Nanobody variants against the S1 domain of ribonuclease R

The target was the S1 motif domain of ribonuclease R, an RNA-degrading enzyme, from Vibrio cholerae serotype O1. The site was a face of beta strands with adjoining loops and a short helical stretch, where exposed aromatic side chains lay beside polar and charged ones.

Target sequence: GEELEGVVANVTSFGFFVRLTELHIDGLVHISTLANDYYHYDPIGQRLVGESFGAIYRLGDAVKVKVLAVNLDDRQIDFELV

Starting nanobody: QWQLVESGGGLVQAGGSLRLSCTASGFTVSTKLMAWYRQTAGNEREWVAFIHPRGIINYAKSVKGRFTISRDNAKNTVYLQMNSLKPEDTAVYYCATIYYRSAAGESTEYWGQGTPVTVSS

All structures and changes in binding came from computer predictions, and none was measured experimentally. Residues are numbered sequentially along each chain, not by an antibody scheme.

In the starting model, the nanobody's Leu33, Phe50, Ala96 and Ile98 gathered around target Phe14. Its third binding loop, CDR3, covered target Phe17 and hydrogen-bonded to the strand from Arg75 to Asp78, while framework Trp47 lay against target Tyr38. Each variant was built on and compared with the reference, meaning the best design so far. All mutations were in the nanobody.

With A35W+H52Y, predicted affinity fell sharply. Ala35 in CDR1 had grazed target Phe14, and His52 in CDR2 had rested on target His30 and Leu68. The variant could not be placed reliably on the target. Both side chains grew, so crowding was plausible, but their effects could not be separated.

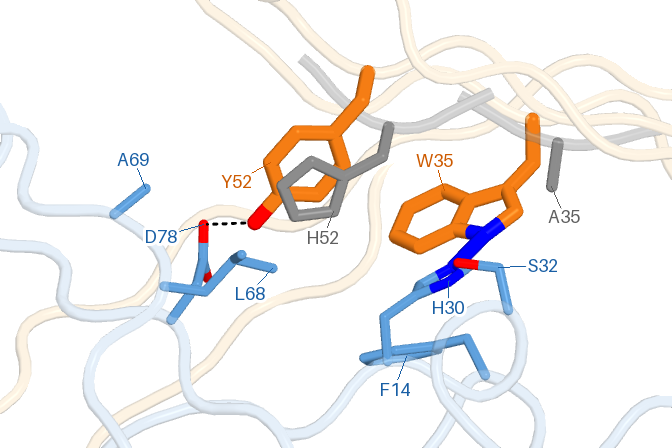
A35W+H52Y near target Phe14, His30 and Leu68, with old side chains in gray, new ones in orange and target residues in blue. The close-ups each come from a single predicted structure, whose polar contacts are dashed; the text goes by what most predictions agree on, which may be fewer bonds.

Y100T was predicted to be severely damaging. Tyr100 in CDR3 had packed against target Phe17, Leu28 and Gln76 and made hydrogen bonds to Gln76, Ile77 and Asp78. No dependable binding mode remained, probably because threonine is too short to span the hydrophobic patch and reach the aspartate.

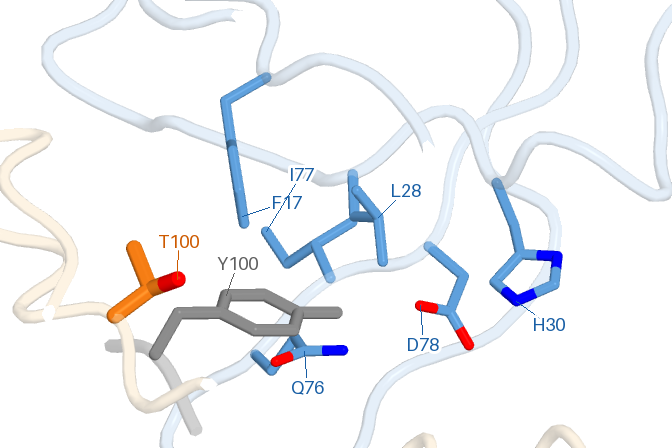
Y100T beside target Phe17, Leu28, Gln76 and Asp78.

T31S+S107V outperformed the starting design in silico and became the reference. Residue 31 in CDR1 stayed at the fringe, brushing target Asp74. Residue 107 in CDR3 still lay on target Phe17, where valine offered the ring a more hydrophobic partner. Elsewhere, nanobody Tyr37, Phe50 and Trp111 gained packing against target Phe14, His30 and Ser13, respectively.

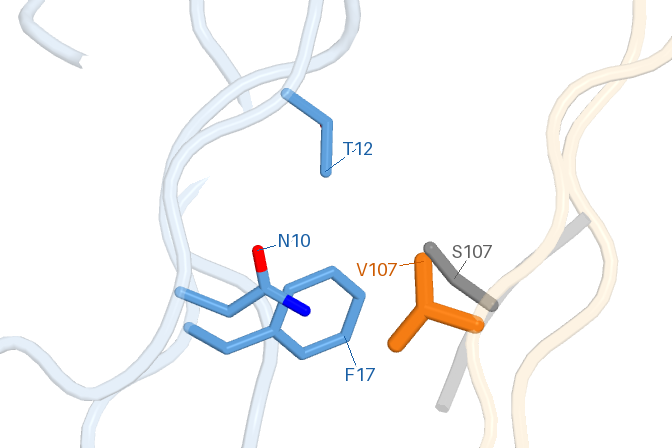
S107V beside target Asn10, Thr12 and Phe17.

H52F+Y100F underperformed badly in silico. His52 had contacted target His30, and Tyr100 had hydrogen-bonded to target Asp78. Phenylalanine kept a ring at each position but removed the polar groups, and the modelled complex became uncertain. This suggested that an aromatic ring alone was insufficient in at least one of the two places.

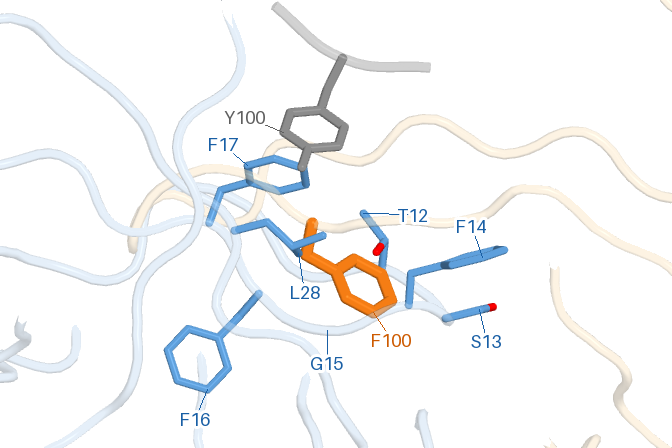
Y100F near target Phe14, Phe17 and Leu28, with the variant overlaid on the reference pose.

V107S lowered predicted affinity. Serine still touched target Phe17, but nanobody Ile98 lost its packing on target Thr12, as did nanobody Glu109 on target Ser13. A new hydrogen bond from His52 to target Asp78 evidently did not compensate. This single reversion showed that valine was helpful in this background, and it was retained.

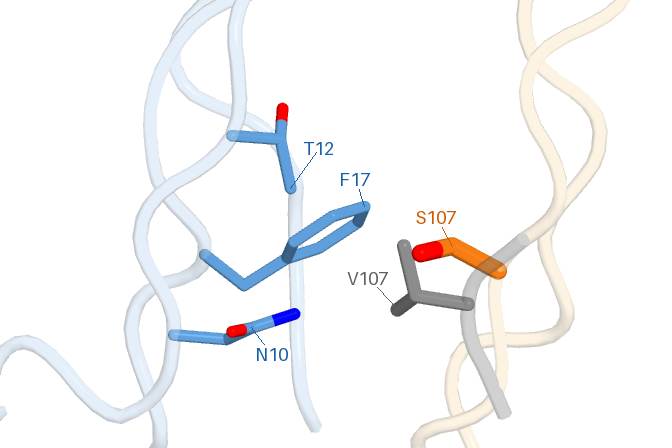
V107S with target Asn10, Thr12 and Phe17.

F50W+S102Q brought a large drop in predicted affinity. Phe50 in CDR2 had fitted against target Phe14, His30, Ile31 and Ser32. Ser102 in CDR3 had hydrogen-bonded to the target backbone at Asp26, Arg75 and Ile77. Either setting may have been too tight for a larger residue, though there was no trustworthy structure to confirm it.

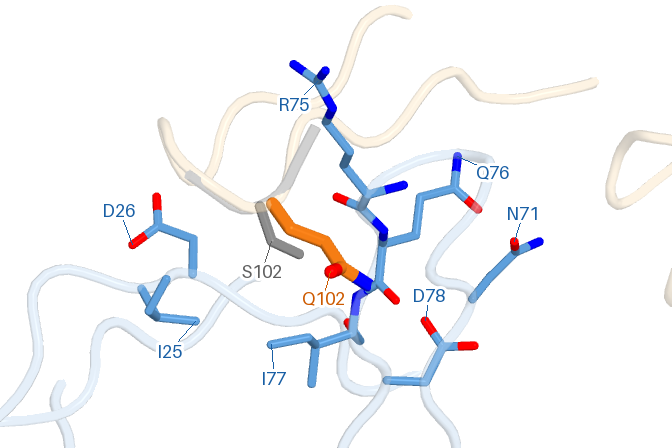
S102Q near target Asp26, Arg75 and Ile77, with the variant overlaid on the reference pose.

I98W+Y100V+R101Y was predicted to be highly damaging. Within CDR3, Ile98 had bridged target Thr12, Phe14 and Phe17, and Tyr100 had covered target Phe17 and Leu28. No convincing complex emerged. Replacing Arg101 might have eased repulsion from target Arg75, but any benefit was presumably swamped by added bulk at 98 or the missing ring at 100.

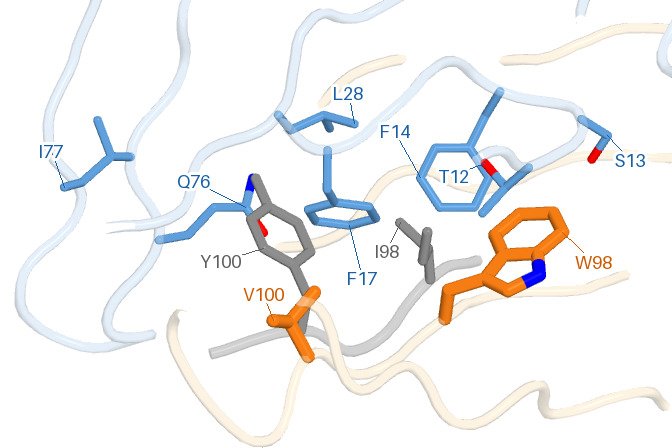
I98W+Y100V among target Thr12, Phe14, Phe17 and Leu28.

Predicted affinity also fell steeply with I98T alone, which left the nanobody's placement in doubt. Threonine is branched like isoleucine but smaller and polar. It probably filled the space by target Phe14 and Phe17 less well and put a hydroxyl into hydrophobic surroundings.

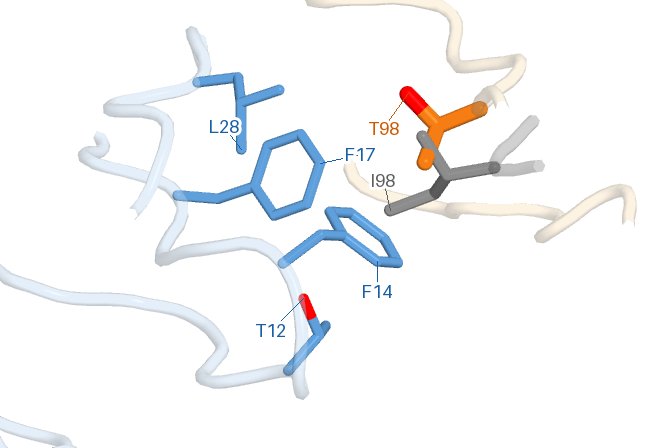
I98T beside target Thr12, Phe14 and Phe17.

H52T+R101S+V107L fell far short of the reference in silico. It removed the histidine ring from target His30, took away a positive charge near target Arg75 and enlarged the side chain on target Phe17. With three mutations and no reliable model of the new contacts, the cause remained open.

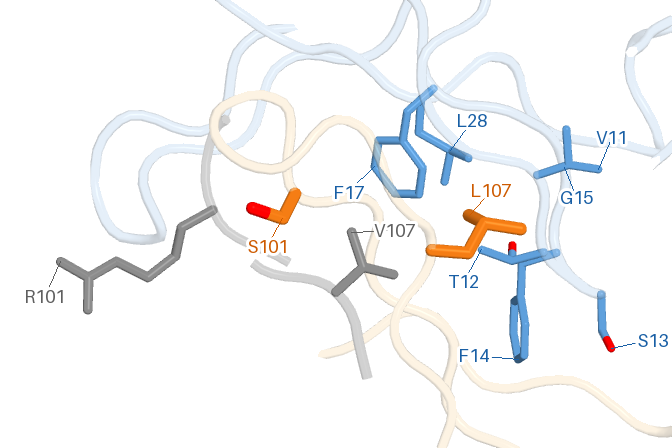
R101S+V107L with target Thr12, Phe14 and Phe17, the variant overlaid on the reference pose.

For A35M+H52Y, the predicted loss of affinity was large. Ala35 and His52 had lain against target Phe14 and His30, and enlarging both again left no well-defined complex. Tyr52 was shared with the earlier A35W+H52Y variant, but so was extra bulk at 35, so either could have been responsible.

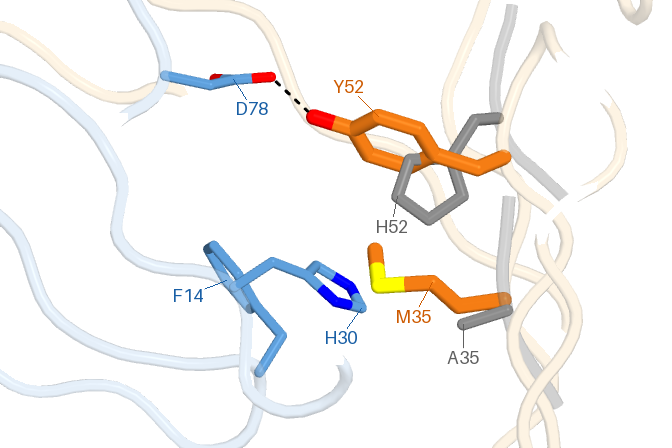
A35M+H52Y near target Phe14, His30 and Asp78.

F50H+A96L+I98V underperformed by a wide margin in silico. Nanobody Phe50, Ala96 and Ile98 had all packed against target Phe14. Making the first more polar, the second larger and the third smaller may have spoiled the fit around that ring, but the variant's position was uncertain and no single mutation could be blamed.

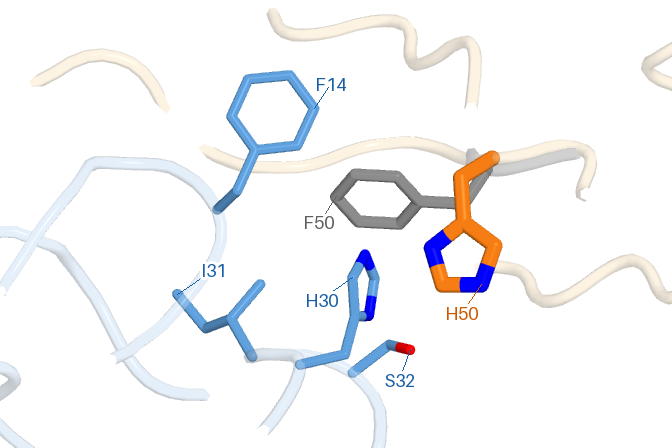
F50H near target Phe14, His30, Ile31 and Ser32, with the variant overlaid on the reference pose.

H52N by itself was predicted to be strongly damaging. Histidine had packed against target His30, whereas asparagine made no lasting target contact. Nanobody Asn58 also shifted its hydrogen bond from the side chain of target Ser32 to its backbone. Polarity alone apparently could not replace the shape and reach of the imidazole ring.

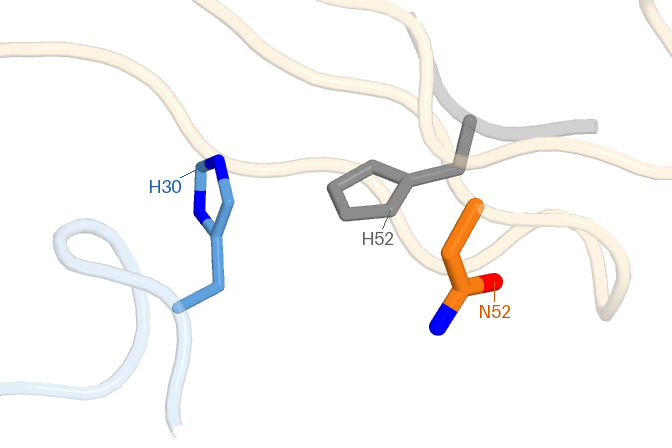
H52N beside target His30.

R54E+A103D+V107S raised predicted affinity and was carried forward as the reference. Ala103 in CDR3 had only skimmed target His24 and Ile25, while Asp103 packed against target Arg75 and formed a salt bridge with it. Residue 54 in CDR2 had no persistent contact in either design. Ser107 stayed on target Phe17 and now hydrogen-bonded to target Asn10. Since V107S alone had been unfavorable, the salt bridge was an appealing explanation, but no variant isolated it.

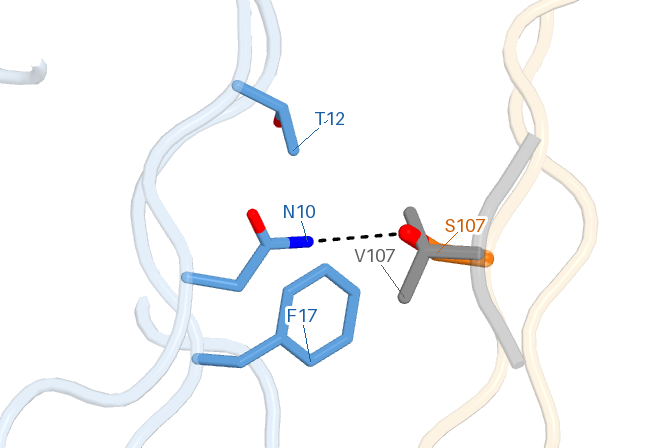
V107S beside target Asn10, Thr12 and Phe17.

A35V underperformed the new reference in silico. Alanine had packed against target Phe14, but valine merely brushed target His30. Nanobody Phe50 also lost its packing on target Phe14, and Trp111 came away from target Ser13. The branched side chain seemed to disturb its neighbors' fit, so extra hydrophobic volume bought less packing.

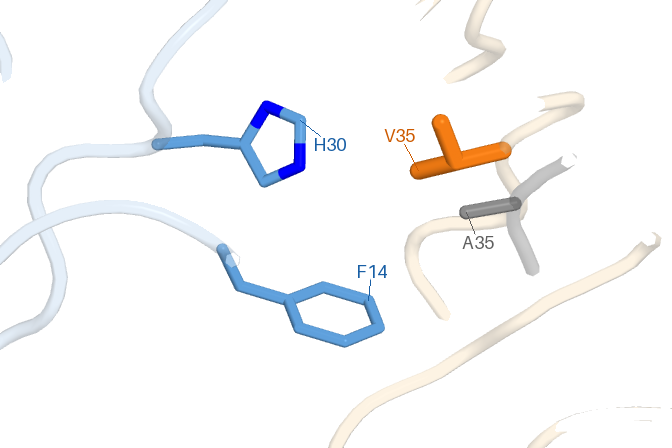
A35V near target Phe14 and His30.

L33P+H52N+D103E cut predicted affinity drastically. Leu33 in CDR1 had contacted target Phe14 and His30, and proline may have distorted its backbone. Glutamate kept the charge that had paired with target Arg75 but lengthened the side chain. The structure was too uncertain to judge either mutation, and H52N had already been very harmful alone.

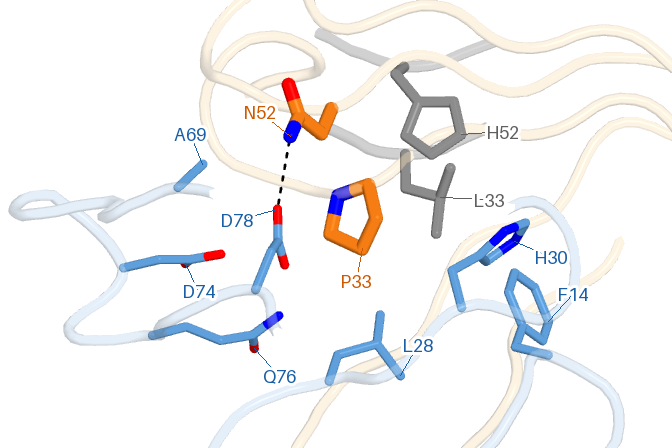
L33P+H52N near target Phe14, Leu28 and His30.

L33I was predicted to be advantageous and was kept. Isoleucine lay against target Phe14 and His30 just as leucine had, while nanobody Phe50 lost its contact with target Ser32. Branching closer to the backbone may have improved the fit, but the contacts did not explain the gain.

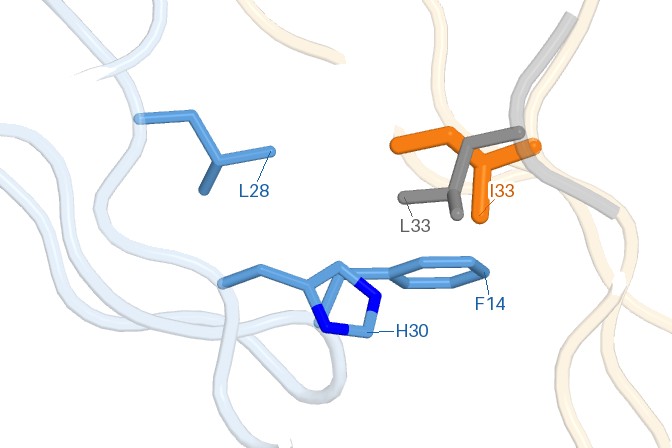
L33I beside target Phe14, Leu28 and His30.

This variant was the best overall, with a confidently modelled interface and a predicted affinity far above that of the start. It carried T31S+L33I+R54E+A103D, position 107 having returned to serine.

Final nanobody: QWQLVESGGGLVQAGGSLRLSCTASGFTVSSKIMAWYRQTAGNEREWVAFIHPEGIINYAKSVKGRFTISRDNAKNTVYLQMNSLKPEDTAVYYCATIYYRSDAGESTEYWGQGTPVTVSS

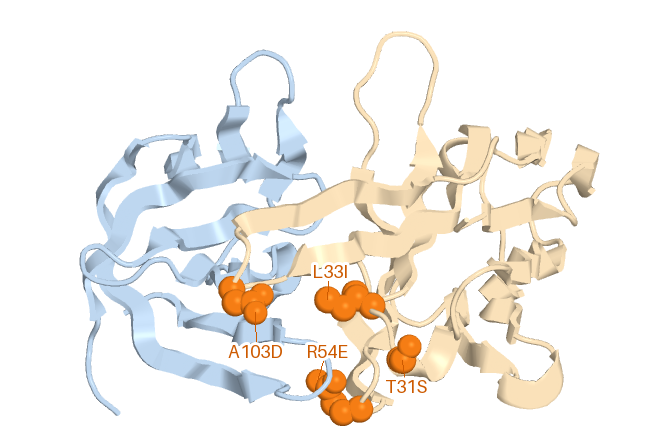
The final complex, with the target in pale blue, the nanobody in pale orange and side chains that differ from the start as orange spheres.

The predictions favored a closely fitted hydrophobic cover over target Phe14, Phe17 and His30. On the nanobody, that meant isoleucine at 33 and 98, a small alanine at 35, histidine at 52, and tyrosine at 100, which combined packing with a hydrogen bond to target Asp78. Nanobody Phe50, Ala96 and the backbone-binding Ser102 also carried the interface, though they were changed only alongside other residues. Its Tyr37, Trp47 and Glu109 held target Ser13 and Tyr38 and were never varied.

At the rim, the favored design placed an aspartate at 103 opposite target Arg75, and valine or serine served at 107, depending on the background. The changes to avoid, according to the predictions, were added bulk at 35, a small polar residue at 98, and replacement of His52 or Tyr100.